Client: What is the target, and where does the binder sit?

Consultant: It is an esterase/lipase family protein from Pseudonocardiaceae. The site is a largely nonpolar stretch of helices and loops, with a few charged residues.

The target sequence, possibly a single domain, is: MVLVHGGGVNALVSWALAAPQLESQGYCVFTPDYGVPAGTPWPLSLVGGRTKLEQAAAEIGVYVDRVLSATRSSKVDIVGHSLGTVVPGYYAKFLGGADKIDHYISLAPAWHGVDGPADVAVALARKLGLGPLIDGVTDVVWPDATQLLAHSEFIRRLNDGGAAMPHIKYTNITTRYDLFVVPHTNGFLDAPNATNFVIQDQCPLDLTEHVLMAYSASALRLVSNALDPANAKPPC

The starting design, a 72-residue minibinder with two helices joined by a long loop, is: MNFFKKFIFKYFKSVIPLQSVIKDYLKKNGVKADFYTDDLDKKNKGLSEEKLEKLYEIVRKIFIEFFEEFFR

Computed backbone of the complex, before any changes:
Amino acid sequence: MVLVHGGGVNALVSWALAAPQLESQGYCVFTPDYGVPAGTPWPLSLVGGRTKLEQAAAEIGVYVDRVLSATRSSKVDIVGHSLGTVVPGYYAKFLGGADKIDHYISLAPAWHGVDGPADVAVALARKLGLGPLIDGVTDVVWPDATQLLAHSEFIRRLNDGGAAMPHIKYTNITTRYDLFVVPHTNGFLDAPNATNFVIQDQCPLDLTEHVLMAYSASALRLVSNALDPANAKPPC
Amino acid sequence: MNFFKKFIFKYFKSVIPLQSVIKDYLKKNGVKADFYTDDLDKKNKGLSEEKLEKLYEIVRKIFIEFFEEFFR
């Protein structure tokens, strides 16, 4: 399986708990680092998920092909967190990845992006022709900074005709207490091949916030249940 | 403009040390902390539920301190 980290972090920060836990359950676990702009000096190069998301999706596609070759497999399972849930989604939909994915499990996903005042303000500014000014600022420091906004071109394209690809088994694991993906239901997929969880519906005492979703015992149990439904256990 | 650059610099200054703290905790518990993209023969020992809970509390404390410093 391939674990895809979120924005502004790296594989170590996202998967330090989940990777050894999933390996102990008998899975082959791969944790790519991605989304570091070319020429970024150390230690800033430790902070990933900062490239244009179309480019990040291509990086993940190259990595998936290396994993398939090395393991002599035809498909991988994907486990993503935050930004790392939509990057492989773009790869699946637009870069020929759909036939290479079996389980697609998402922690705090942003399929429909982030609503709020920043989304409205950027959408208005782009309608007024200020898009090049916005991009001139963000491309220097954090090129994908506006691409997860609900009205971004990236989110619009991802959802055009539906974000869920056929023959992939989608599982979305959300938290009611998400302070980044607002509303948390923007992480749902409305498709017959998708299952949407809110952790608090099964574990009402779990107060896990967006950033810590990859460290939630309940969330990681739901990941394992999605990978092996025959041996499913209660998340709490 | 200067506000945006200051905001991003503050974020980098805060998040980079988190990696060192996590790496040290994994090493203390006998878990390889080098999740490299080019090393496809990675194998990590699992952590007990008690050690996983301790890792969660360490990471939670670091993120709380990050938010306190960030909004100061």

All structures and outcomes here are computed, with each interface judged from a model rather than measured.

Client: What happens when the starting design gets I16F, L40A and R60M?

Consultant: The binder's I16 rests on target P43 and V47, L40 on target F30, and R60 on target L212. This candidate is predicted to bind worse. It has no reliable pose, so crowding at 16 or lost packing at 40 are only guesses.

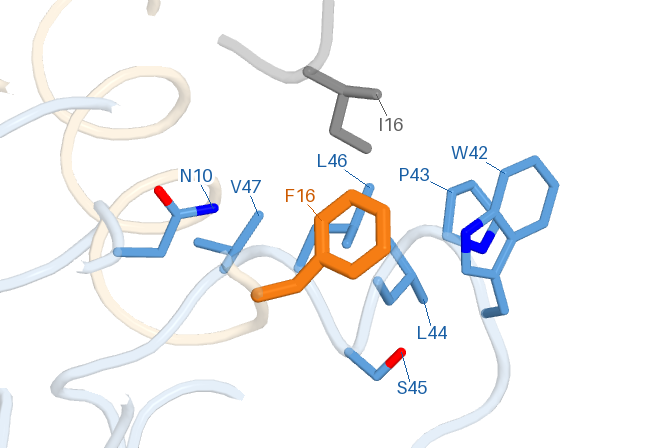
Binder I16F, overlaid on the earlier pose near target P43 and V47, with the old side chain gray, the new one orange and target residues blue. The close-ups each come from a single predicted structure, whose polar contacts are dashed; the text follows the consensus of the predictions, so the two can differ.

Client: And L26Y, L52Y and Y56R?

Consultant: L26 touches target A16, L52 target L17, and Y56 target L212 and Y215. The set is predicted to be neutral and is not kept. Y26 and R56 hydrogen-bond to the target backbone at A16 and Y215, and Y52 reaches target Q21. Lost contact with target L212 and V137 may offset those gains.

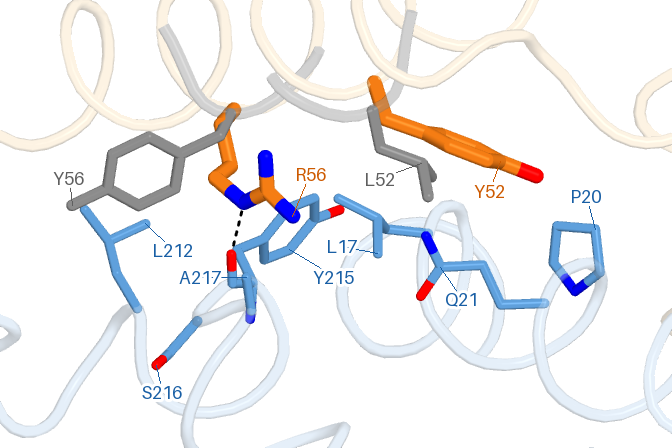
Binder Y56R and L52Y near target L17, Q21 and Y215.

Client: What about F12W, K43N and K45V?

Consultant: In the first helix, F12 sits among target L44, V47, R50 and W142. In the loop, K43 has no lasting contact and K45 grazes target P20. These substitutions are predicted to be deleterious. The pose is uncertain, though tryptophan may be too bulky for the phenylalanine's niche.

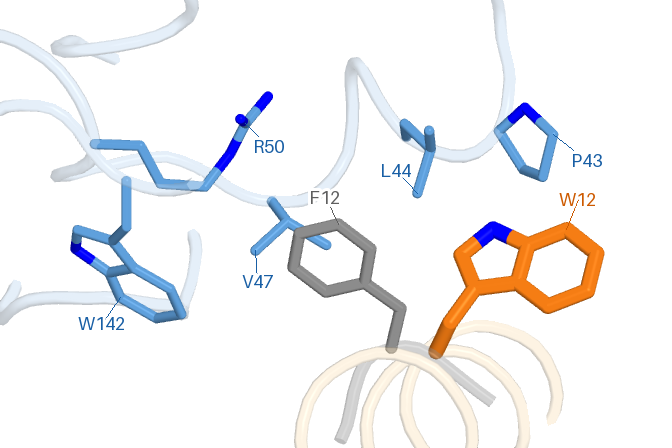
Binder F12W near target L44, V47, R50 and W142.

Client: Suppose we take K45R, I58K and F63Y?

Consultant: K45 only brushes target P20. In the second helix, I58 makes no steady contact and F63 meets target V211. This candidate is predicted to bind better and becomes the working design. R45 packs on target A19 and P20, forms a salt bridge with E23 and hydrogen-bonds to T31. The binder's Y63 adds target L212, while K58 stays clear. Arginine's broad, charged tip plausibly suits this spot, although no substitution is tested alone.

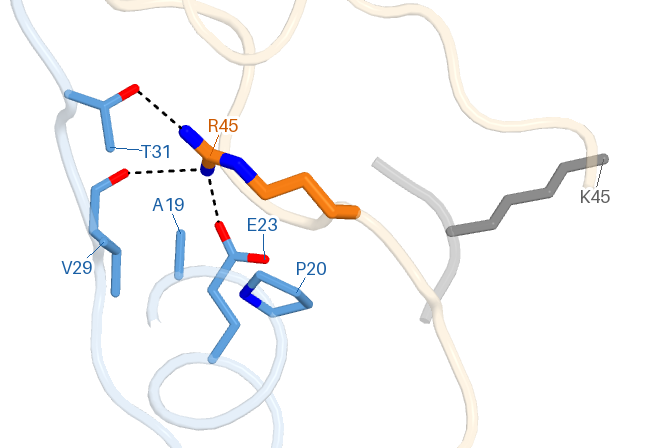
Binder K45R near target P20, E23 and T31, with the old binder overlaid on the new pose.

Client: From there, F7Y, F12V and L52A?

Consultant: F7 has no regular partner, F12 now leans on target V47, and L52 covers target L17, P20 and Q21. Binding is predicted to be much worse. No dependable pose emerges, but shrinking two nonpolar contact residues could leave gaps.

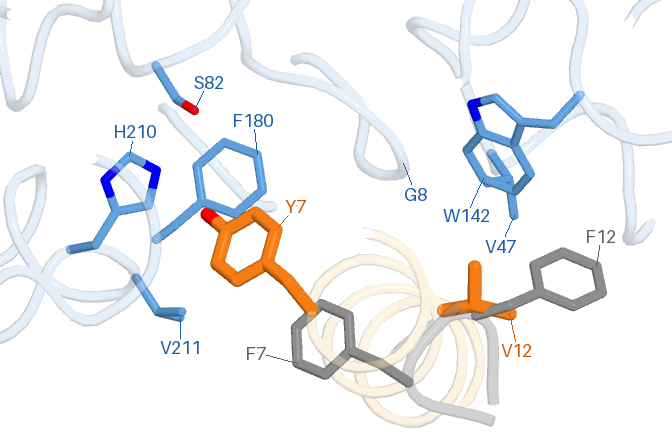
Binder F12V and F7Y near target V47, W142 and F180.

Client: How do F12K, F35M and L40I fare?

Consultant: F12 contacts target V47, F35 skims target T31, and L40 nestles among target F30, Y63, R66 and A70. Together they are predicted to be strongly deleterious. The placement is again unresolved. A charged lysine against nonpolar V47 is one possible cause.

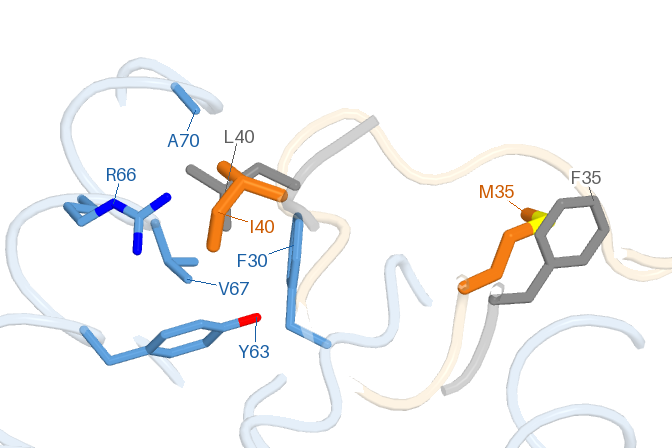
Binder L40I and F35M, with target F30, Y63, R66 and A70.

Client: What about L26Y with Y36S?

Consultant: L26 now hardly reaches target L12. Y36 packs on target L12, W15 and A16 and hydrogen-bonds to A16's backbone. The pair is predicted to be beneficial and joins the working design. S36 leaves the interface, Y26 takes over the bond to A16, and the binder's F35 settles on target A11 and W15. Y26 made that bond in the neutral candidate too, so the gain may depend on removing Y36 to make room for other rings.

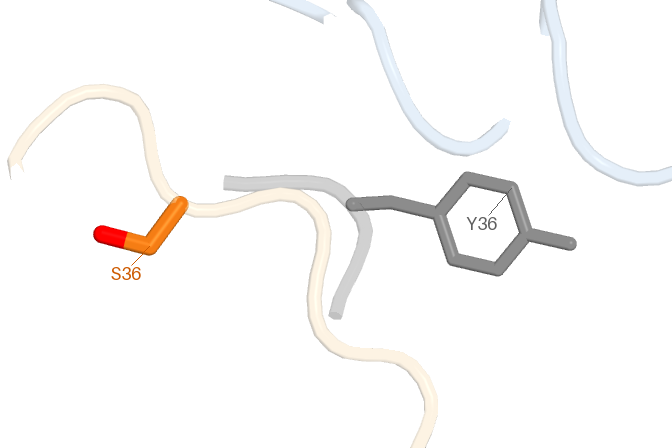
Binder Y36S, with the old binder overlaid on the new pose and no target residue near enough to draw.

Client: And L18I, T37S and K42P?

Consultant: L18 lies against target V13, T37 against target P32, D33 and Y63, and K42 has no steady partner. The candidate is predicted to bind better, so all three carry forward. I18 keeps V13, S37 touches its neighbors only lightly, and the binder's R60 regains target L212. These contacts hardly explain the gain. P42 stays off the target but might stiffen the loop.

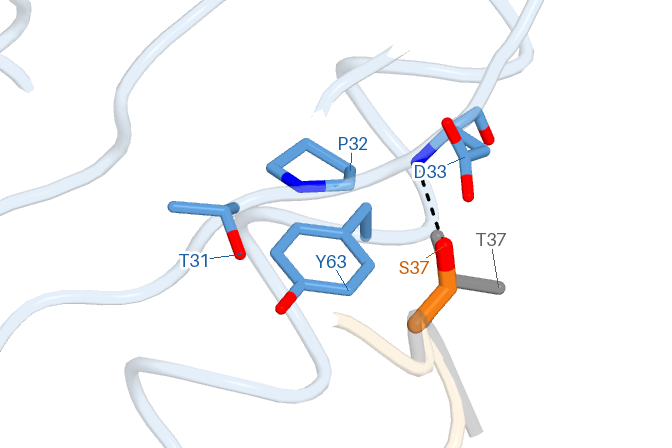
Binder T37S near target P32, D33 and Y63.

Client: What do Y11W, D38Q and N44Q do?

Consultant: Y11 packs on target G8, D38 forms a salt bridge with target R66, and N44 rests on target E23. They are predicted to be beneficial and enter the working design. W11 hydrogen-bonds to G8's backbone and reaches target V211, which the binder's F67 also meets. Q38 trades the salt bridge for a bond from its own backbone to R66, and Q44 bonds to E23's backbone. The larger ring and longer amide may bridge gaps that their predecessors cannot.

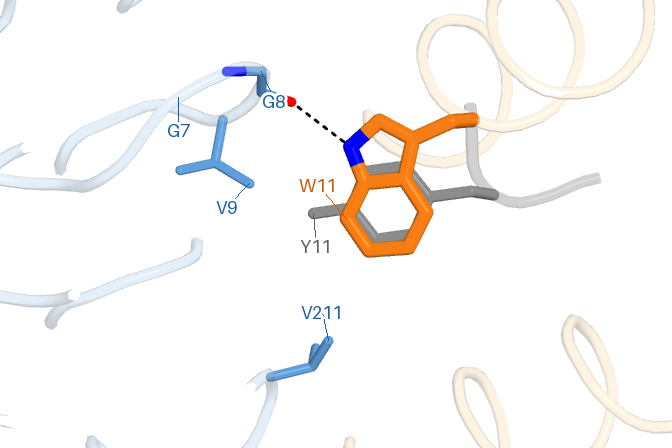
Binder Y11W near target G8 and V211.

Client: How about A33S and Q44N?

Consultant: A33 just grazes target L12, while Q44 packs on target E23 and bonds to its backbone. The prediction is for worse binding, and neither is kept. S33 has no steady contact and N44 loses the hydrogen bond, probably because asparagine is one carbon shorter.

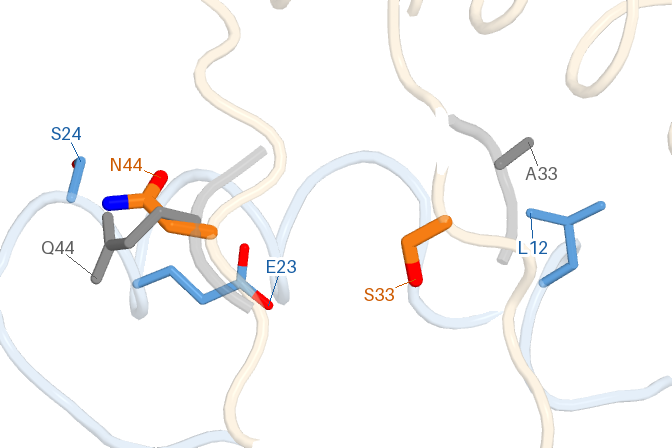
Binder Q44N and A33S near target L12, E23 and S24.

Client: And I8F, K43F and R60K?

Consultant: I8 touches target W142, K43 brushes target E23, and R60 lies on target L212. This combination is predicted to be highly deleterious. F8 keeps W142 and F43 gains target A19, P20 and E23, but K60 nearly lets go of L212. The binder's F12 also loses target R50 and W142, and its I22 loses target V13. The added bulk may disturb the first helix's seating.

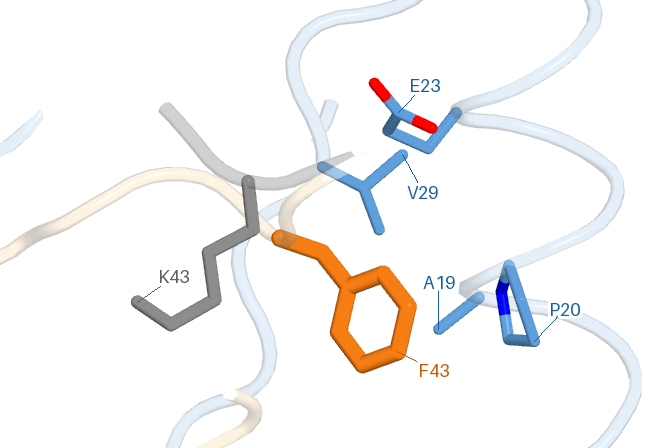
Binder K43F near target A19, P20 and E23.

Client: What happens with Q19D and D39N?

Consultant: Q19 hydrogen-bonds to target N10 and packs on target L12, while D39 has no lasting contact. The candidate is predicted to bind far worse. D19 keeps the N10 bond but swaps L12 for target L46, N39 stays clear, and the binder's Y26 loses its packing on target A16. A negative charge among nonpolar residues is probably costly, since it gives up water without gaining a countercharge.

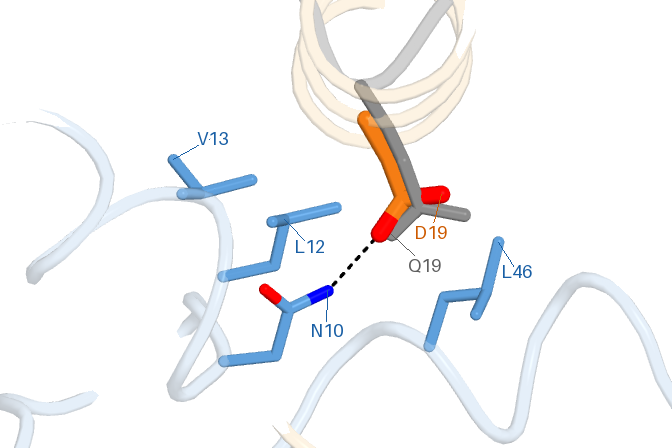
Binder Q19D near target N10, L12 and L46.

Client: What if Q19D comes with A33S and Q44N?

Consultant: The original residues meet target N10 and L12 at binder position 19, L12 faintly at 33, and E23 at 44. A large deleterious effect is predicted, and there is no trustworthy pose. A33S and Q44N cost less without Q19D, which points to the aspartate as the extra burden.

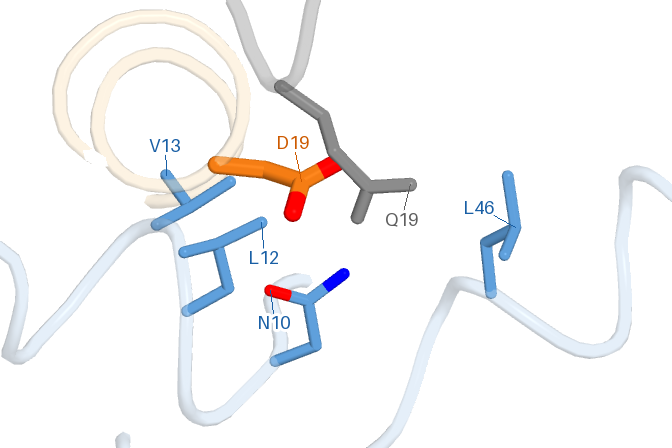
Binder Q19D, overlaid on the earlier pose near target N10, L12 and L46.

Client: And L40V with Q44N?

Consultant: L40 fits among target F30, Y63, R66 and A70, and Q44 holds target E23. The pair is predicted to bind worse. V40 picks up target V67 but loses F30, N44 scarcely meets E23, and the binder's E49 loses its hydrogen bond to target Q21. Both side chains may simply be too short.

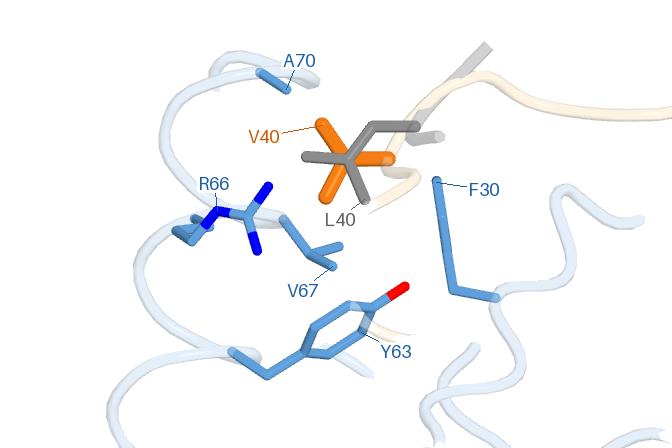
Binder L40V among target F30, Y63, R66, V67 and A70.

Client: What about K27E and F35P?

Consultant: K27 has no steady contact, whereas F35 spreads over target A11, L12, W15, A16, A19 and T31. These are predicted to be severely deleterious. E27 stays off the target and P35 only skims target D33. Losing the ring that covers this nonpolar patch is the likeliest cause.

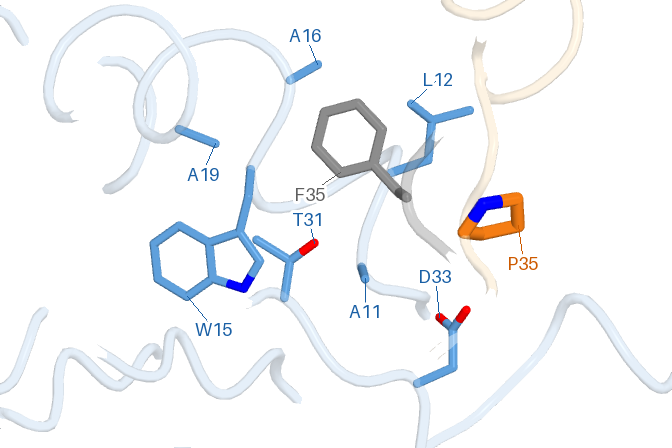
Binder F35P near target L12, W15, A16 and D33.

Client: And Q19D, F35P and L40V together?

Consultant: Q19 engages target N10 and L12, F35 the patch around target W15, and L40 the cluster around target F30. This candidate is predicted to bind worse, so the working design stands. D19 keeps N10 and V40 loses F30, while P35 touches L12 and bonds through its backbone to target T31. That foothold may soften the loss, which is smaller than with the earlier Q19D or F35P candidates. The effects evidently do not simply add.

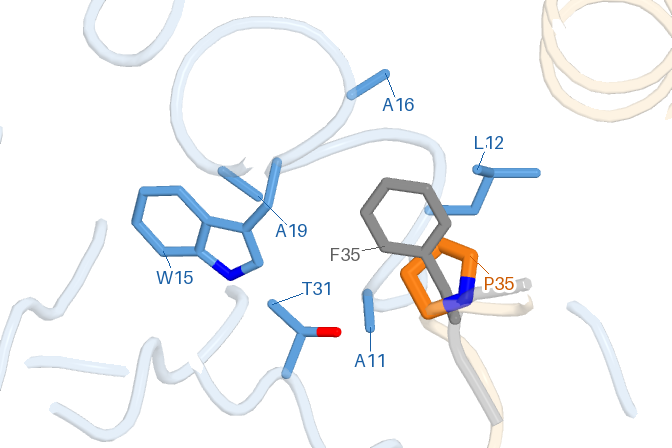
Binder F35P near target L12, W15 and T31.

Client: Which design comes out best overall?

Consultant: The one carrying Y11W, L18I, L26Y, Y36S, T37S, D38Q, K42P, N44Q, K45R, I58K and F63Y. It has a confidently modelled interface and is predicted to bind far better than the start.

Its sequence is: MNFFKKFIFKWFKSVIPIQSVIKDYYKKNGVKADFSSQDLDPKQRGLSEEKLEKLYEKVRKIYIEFFEEFFR

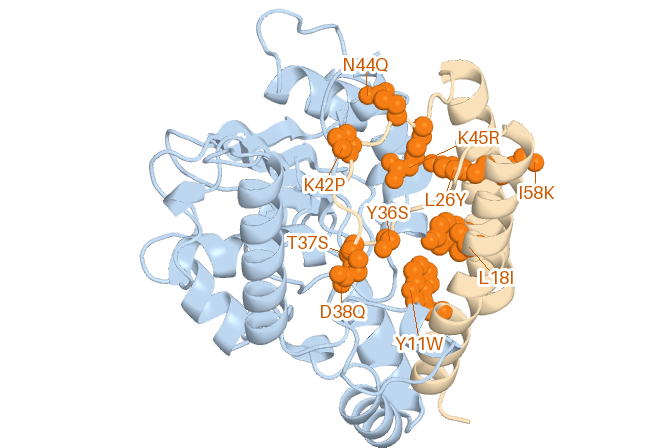
The final complex, with the target pale blue, the binder pale orange and side chains that differ from the start as orange spheres.

Client: So what does this target want from a binder?

Consultant: The predictions favor broad nonpolar coverage with a few well-placed polar contacts, though most evidence comes from grouped substitutions. On the binder, that means aromatic rings: W11 by target G8 and V211, F12 by target V47 and W142, and Y26 and F35 around target A16. Leucines at binder positions 40 and 52 cover target F30 and L17, and the binder's R60, Y63 and F67 line target V211 and L212. For polar contacts, they favor neutral Q19 against target N10, and the long Q44 and R45 against target E23.

They argue against aspartate at binder position 19, proline at 35, replacing F12 and shortening 40 or 44. Extra bulk is no guarantee either: the candidates with phenylalanine at 8, 16 or 43 are predicted to bind worse, while a small serine at 36 seems to let other rings settle.